# A minibinder for a Thermoflavifilum LTXXQ motif family protein

The target was an LTXXQ motif family protein from Thermoflavifilum.

Target sequence: MRRSYLCLFFLVLAATQVNFTRLKAQNNARALQRIEALKIAYISQRLNLTPEEAEKFWPIYNQYEQEMNAARQQHRQQQLNAQHLASATDAQVNEALNDELAYEQQLVDIRKKYRQQFERVLPPRKVALLFVAEREFTNQLINQLKERQQRRRLQQKP

Starting binder sequence: MSDIFEKLASLLQKVLDEAAGNPDAKVEAYKLASKAVREYDASGDFEKTLKDFEKDLKALLKKIKQ

Predicted complex (target, then binder):
Amino acid sequence: MRRSYLCLFFLVLAATQVNFTRLKAQNNARALQRIEALKIAYISQRLNLTPEEAEKFWPIYNQYEQEMNAARQQHRQQQLNAQHLASATDAQVNEALNDELAYEQQLVDIRKKYRQQFERVLPPRKVALLFVAEREFTNQLINQLKERQQRRRLQQKP
Amino acid sequence: MSDIFEKLASLLQKVLDEAAGNPDAKVEAYKLASKAVREYDASGDFEKTLKDFEKDLKALLKKIKQ
């Protein structure tokens, strides 16, 4: 009896742990989808995209983001940490330094490639606004803190 | 004044860039920013709120890089 309950208890715990992990992953995926939808809405409004511009722009923007993120993910997997540097040869250190500079150049090259593609479908002013809008969206909540500080300062007269 | 907001913006962007391919870390970064706003609204302690936010972002960045 006690052994049967222990076996059933462990099976229930294992099944519960798997379901909890799946629910957490689904919730985060839905949260990320909502954040991406807000980003799309923000960029569309900020650039004042027409329907025609949006139809041509968004496929290009999605490809741009995919290339940038792939480069960042690959670089993160290849970075040396301090412990690995302590045991690395000078040749391995020099290769890591060269790889870091090559990564920075890769990001610049991706941005240059997609600037040209954006300029085919948007006026140059809207392409410039795109890069401004991206920084603004990333920092939306920091801007909320900045606005709150400014309101406090105006209310806190000498 | 602009230095502290620029520092936090750069740090948040660095965290988001390092979280590429990691949806859980991206969500956590956005949650930390939202938490900072709520804590300031609740406490009114701007200096503590910004220090806690910076500390939390640095901790998340370290966790991502492990």

Every structure and every judgment of binding here was computed, not measured in an experiment.

## Helix 2 and its neighbours

The first variant changed the binder's K to Y at position 26, in helix 2, and I to L at position 64, in helix 3. K26 had rested against target L32, while I64 had only grazed target R76. The pair came out far behind the starting design in the prediction. No reliable bound arrangement emerged, so the contacts could not show which mutation was responsible.

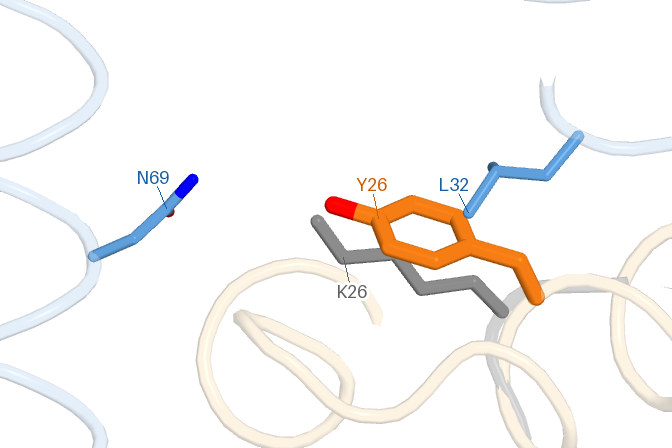
K to Y at position 26, laid onto the earlier pose near target L32 and N69, with the old side chain gray, the new one orange and target residues blue. Each close-up shows one of several predicted models, with close polar atoms joined by dashes; the discussion ignores those that don't recur across predictions.

Next came L to V at position 8, in helix 1, and D to A at position 24, in helix 2. L8 had brushed target I142, and D24 had hydrogen-bonded to target N28. In the prediction this variant fell behind the start, which remained the running best. Its placement was uncertain. Alanine cannot make a side-chain hydrogen bond and valine has less reach than leucine, so either mutation might have contributed.

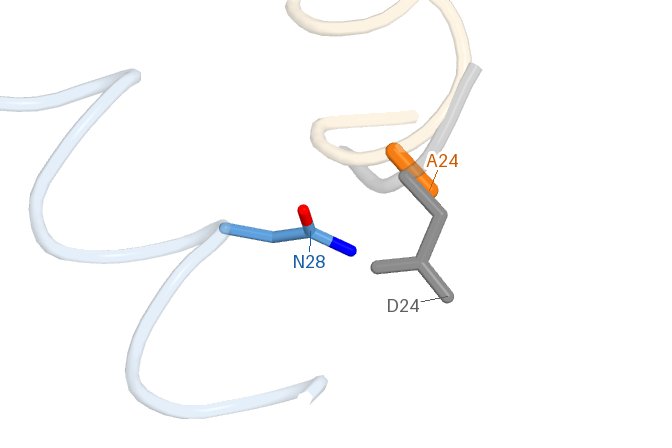
D to A at position 24, beside target N28.

Another variant altered helix 2 with K to S at position 26 and A to K at position 33. The old residues had lain against target L32 and L141, respectively. The prediction put it far behind the running best, with no dependable pose. A long, charged lysine was plausibly a poor neighbour for the nonpolar target L141, although its effect could not be separated from the serine's.

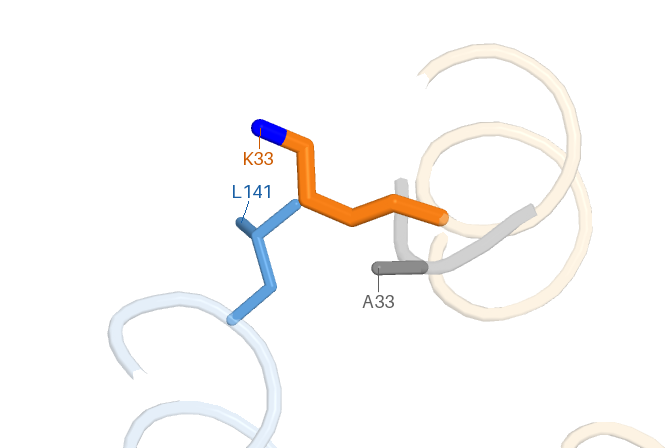
A to K at position 33, laid onto the earlier pose beside target L141.

V to L at position 27, in helix 2, was paired with F to Y at position 46, in helix 3. V27 had touched target N28 and A31, and F46 had touched target L145 and Q149. This variant came out ahead in the prediction and became the running best. L27 kept the same partners, while Y46 lay against target R152. Target L32 gained contact with binder Y30 as binder P23 drew away. Leucine may have filled its site more fully, and tyrosine's polar-tipped ring may have suited arginine, but neither mutation was tested alone.

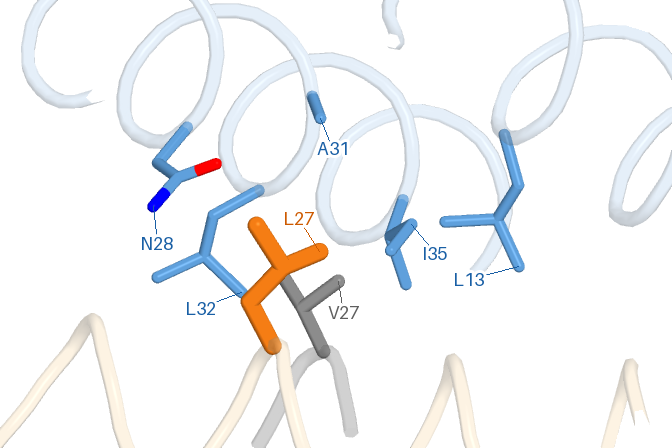
V to L at position 27, with target L13, N28, A31, L32 and I35.

## The nonpolar face around target I142

The following variant carried L to K at position 12, in helix 1, and P to N at position 23, at the start of helix 2. L12 had packed against target T138, and P23 had skimmed target L32. It landed far behind the running best in the prediction and could not be placed with confidence. Burying a charge near the target's nonpolar face could have been costly, as could losing a proline that restrained the binder's backbone.

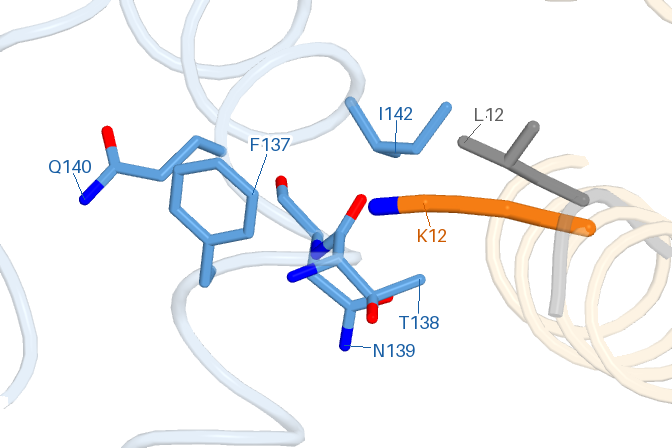
L to K at position 12, laid onto the earlier pose near target F137, T138, N139, Q140 and I142.

A single mutation, L to M at position 8, replaced the helix 1 leucine that lightly touched target I142. The prediction placed it ahead, making it the new running best. M8 itself still only grazed I142, but the binder shifted. Binder A9 now met target T138 and N139, and binder Y30 reached target L141. Meanwhile, binder F5 lost target L145 and Q149, and binder A33 lost target L141. The flexible methionine probably helped by letting the helices settle differently, since its own contact changed little.

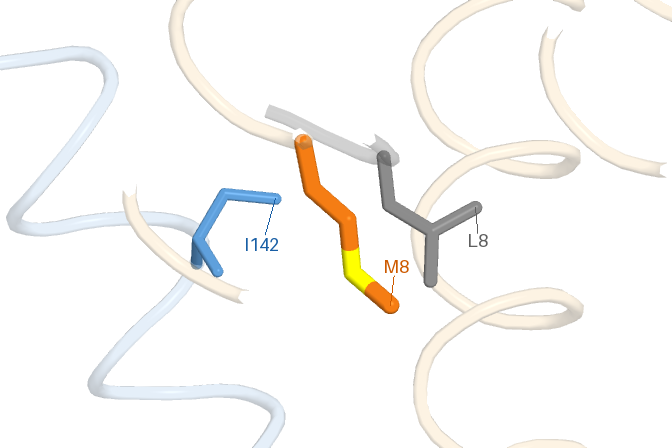
L to M at position 8, beside target I142.

K to Y at position 26 then returned, alongside V to P at position 37, also in helix 2. By now K26 made only glancing contact with target L32, while V37 sat against target L145. This combination trailed far behind the running best in the prediction, and no convincing complex was found. Proline lacks the backbone hydrogen that a helix uses for hydrogen bonding, so it may have distorted helix 2. Tyrosine 26 also remained suspect, as both variants containing it had fared badly.

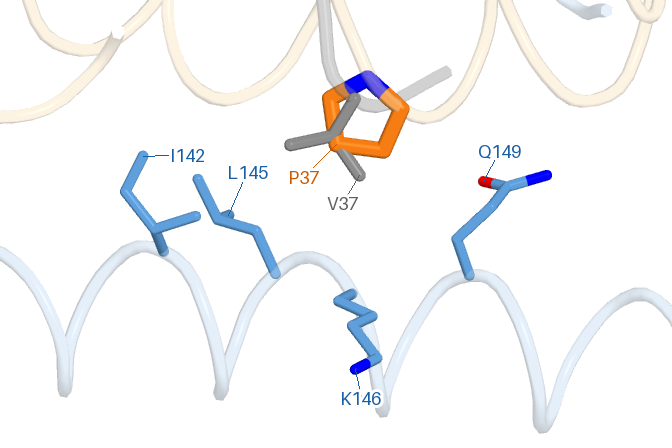
V to P at position 37, laid onto the earlier pose near target I142, L145, K146 and Q149.

## The loops between the binder's helices

One variant changed both loops, with A to G at position 20 and S to G at position 43. A20 had nestled against target N69 and R72, whereas S43 had no persistent partner on the target. It came out behind the running best in the prediction. G20 exchanged that packing for a backbone hydrogen bond to target R76. New contacts elsewhere included a salt bridge from binder K26 to target E36, but binder D41 lost its hydrogen bond to target Q149 and its contact with target R153. The losses, or the added loop flexibility, may have outweighed the gains.

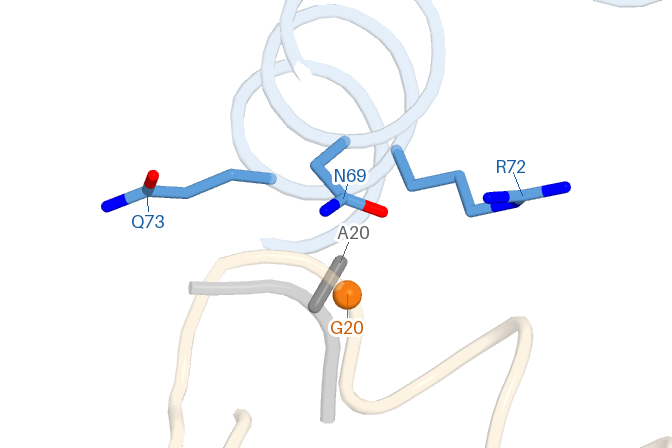
A to G at position 20, with target N69, R72 and Q73.

A to G at position 20 was then tried alone, again removing the methyl group that touched target N69 and R72. The prediction left this variant far behind the running best, without a trustworthy pose. In this sequence, glycine may have loosened the loop with nothing to make up for the lost packing. Comparison with the preceding variant suggested that glycine 43 had softened the setback.

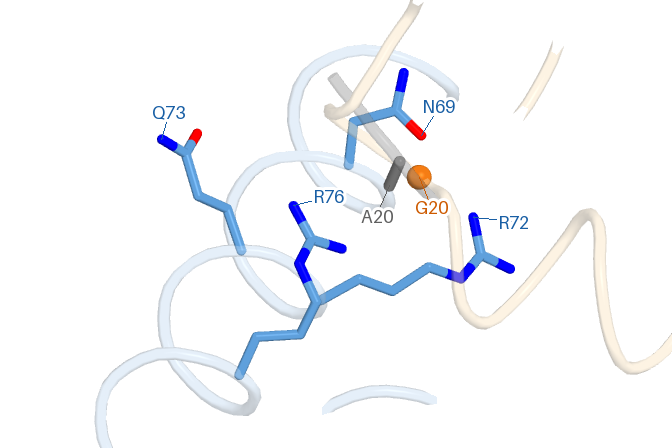
A to G at position 20, with target N69, R72, Q73 and R76.

## The helical faces around target L141 to Q149

A to I at position 33 enlarged a helix 2 residue that had only just reached target I142 and L145. On its own, it came out behind in the prediction. I33 packed against target L141, but the pose shifted: binder S34 left target L145, and binder D41 lost both its packing and its hydrogen bond with target Q149. The larger side chain seemed to have gained a local contact at the expense of others farther along the helix.

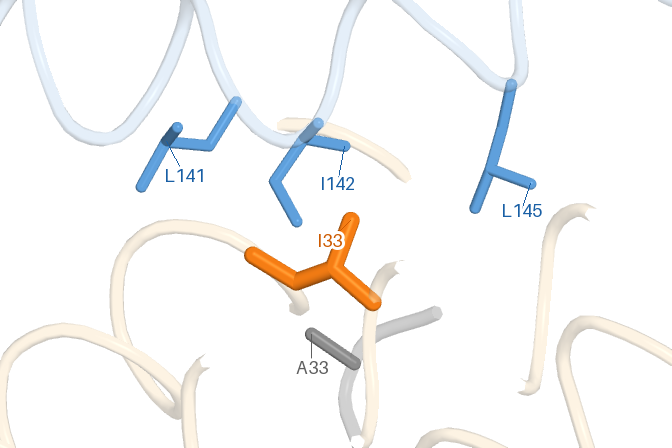
A to I at position 33, with target L141, I142 and L145.

The next variant combined F to Y at position 5, in helix 1, with A to I at position 33 and S to G at position 43. F5 had leaned on target I142 and K146, A33 had brushed target I142 and L145, and S43 had made no lasting contact. Together they came out ahead in the prediction, and all three entered the running best.

Y5 spread across target I142, L145, K146 and Q149 and hydrogen-bonded to Q149. I33 now met target L141, I142 and L145, while G43 grazed target R152. Binder L12 and A36 gained target L141 and L145, respectively, although some contacts elsewhere were lost. Tyrosine's ring and hydroxyl may have suited this boundary between nonpolar and polar residues. No mutation could take sole credit, but the value of isoleucine 33 appeared to depend on its companions.

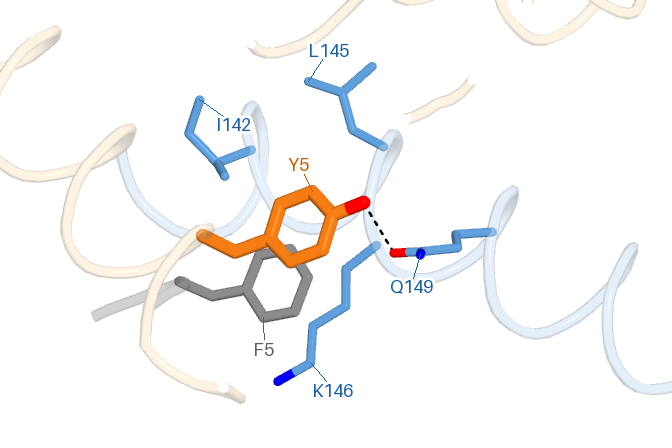
F to Y at position 5, with target I142, L145, K146 and Q149.

Each helix then received a mutation: Q to L at position 13, K to P at position 31 and L to I at position 50. Q13 had packed against target T138 and hydrogen-bonded to it. K31 had lightly touched target Q17 and N28, and L50 had skimmed target L145. The variant finished about level with the running best in the prediction and was not kept.

Its pose, however, was different. Binder L13 lay against target R30, Q33 and R34, binder P31 met target A54, E55 and W58, and binder I50 had no regular partner. The similar outcome therefore did not show that the original interface tolerated these mutations.

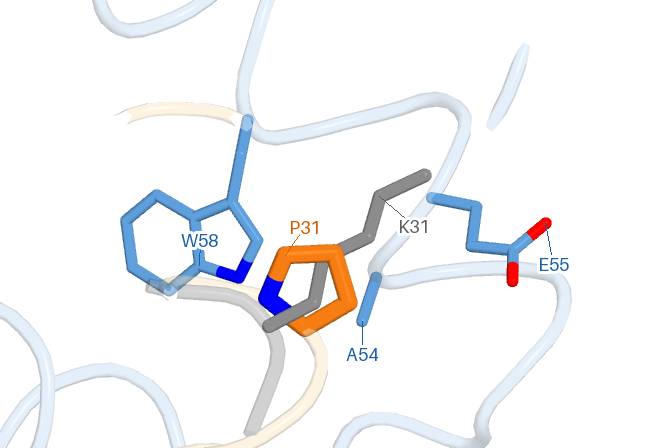
K to P at position 31, with the old binder laid onto the new pose near target A54, E55 and W58.

Y to F at position 5, M to V at position 8 and F to V at position 53, in helix 3, were made together. All three old residues had packed against target I142, and Y5 had also reached target L145, K146 and Q149. In the prediction, the variant slipped behind the running best. F5 touched target I142, N143 and K146 but lacked the hydrogen bond to Q149. V8 retained target I142, while V53 lost steady contact. The missing hydroxyl and thinner packing probably outweighed new contacts made by binder Y40 and Y46.

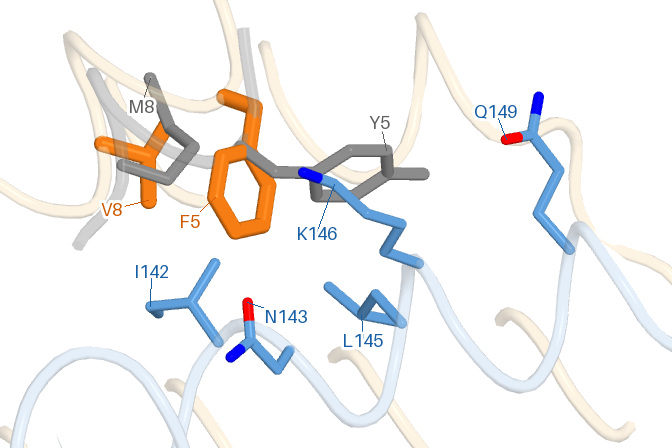
Y to F at position 5 and M to V at position 8, with target I142, N143, L145, K146 and Q149.

## The edges at target R76 and R152

A to G at position 20 was next joined by N to L at position 22, in the same loop. A20 had touched target N69 and R72 and formed a backbone hydrogen bond to target R76, while N22 had lacked a consistent contact. This pair came out ahead in the prediction and was carried forward as the running best.

G20 kept the backbone bond, and L22 packed against target R76. Binder D17 traded its salt bridge with target R72 for a backbone hydrogen bond. Leucine can lie along the nonpolar stem of arginine, which may have supplied packing that the earlier glycine 20 variants lacked. Leucine was not tested alone, however, and the surrounding sequence had also changed.

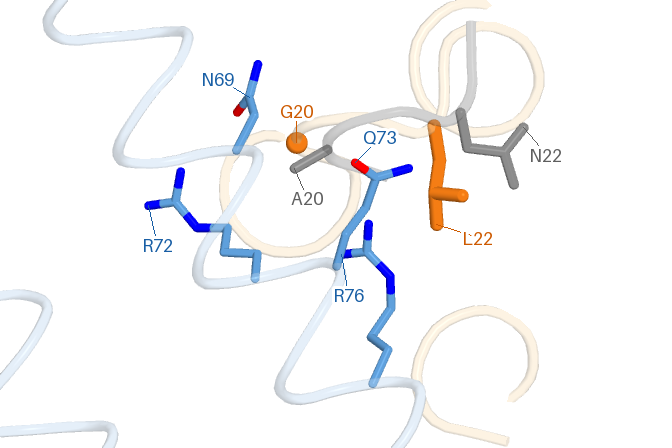
A to G at position 20 and N to L at position 22, with target N69, R72, Q73 and R76.

A further variant brought together L to Q at position 12, L to V at position 22 and F to L at position 53. L12 had contacted target T138, L141 and I142, L22 had rested on target R76, and F53 on target I142. The prediction put it far behind the running best. The binder adopted another pose, with Q12 against target A37 and neither V22 nor L53 steadily engaged. A polar residue at the nonpolar face, together with smaller side chains elsewhere, likely made the earlier site less favourable.

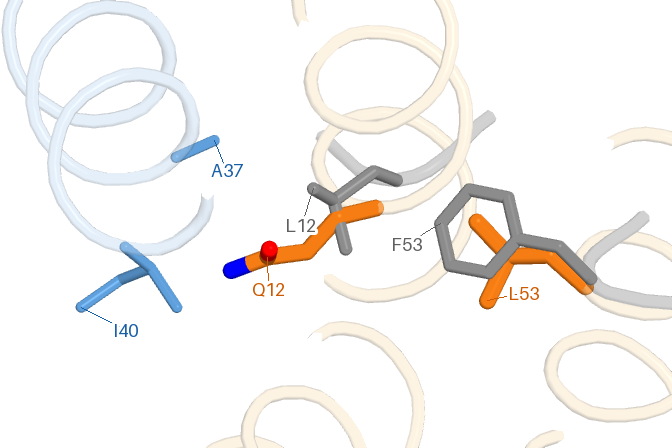
L to Q at position 12 and F to L at position 53, with the old binder laid onto the new pose near target A37 and I40.

G to Q at position 44, in the second loop, was tested with I to E at position 64, in helix 3. G44 had made a backbone hydrogen bond to target R152, and I64 had faintly touched target R76. This variant came out far behind in the prediction, leaving the running best unchanged. It sat differently on the target, and neither new residue held a contact. Glycine may have allowed a turn that glutamine could not easily adopt, or glutamate may have disturbed the binder's own packing; the contacts did not settle the question.

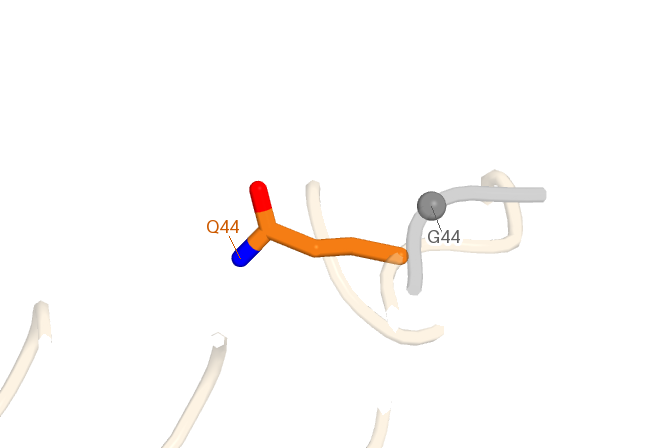
G to Q at position 44, with the old binder laid onto the new pose and no target residue close enough to draw.

## The whole interface

The overall best was the variant that introduced G20 and L22 together, having inherited Y5, M8, L27, I33, G43 and Y46. It came out far ahead of the starting design in the prediction, with a confidently modelled interface.

Final binder sequence: MSDIYEKMASLLQKVLDEAGGLPDAKLEAYKLISKAVREYDAGGDYEKTLKDFEKDLKALLKKIKQ

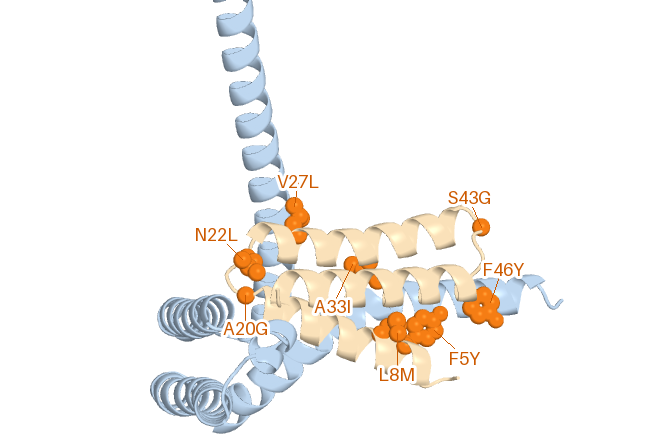
The final complex, with the target pale blue, the binder pale orange and side chains that differ from the start shown as orange spheres.

The predictions favoured nonpolar side chains covering target L141, I142 and L145, supplied by binder M8, A9, L12, I33, A36, V37 and F53. Aromatic residues bordered this patch: binder Y5 hydrogen-bonded to target Q149, Y46 packed against that glutamine, and Y40 lay on target L145 and R148. Binder L27 covered target N28 and A31, while binder Y30 spanned target L32, I35 and L141.

Around the rim, the favoured design paired binder Q13 with target T138 and formed salt bridges from binder K26 to target E36 and from binder D41 to target R148. Its loop glycines, G20 and G44, made backbone hydrogen bonds to target R76 and R152, respectively, with binder L22 adding packing against R76.

The predictions argued against introducing glycine 20 or isoleucine 33 alone. With less certainty, because the mutations came in groups, they also disfavoured polar or charged residues at position 12, lysine at 33, proline at 37, smaller side chains at 8 and 53, and replacement of binder K26 or G44.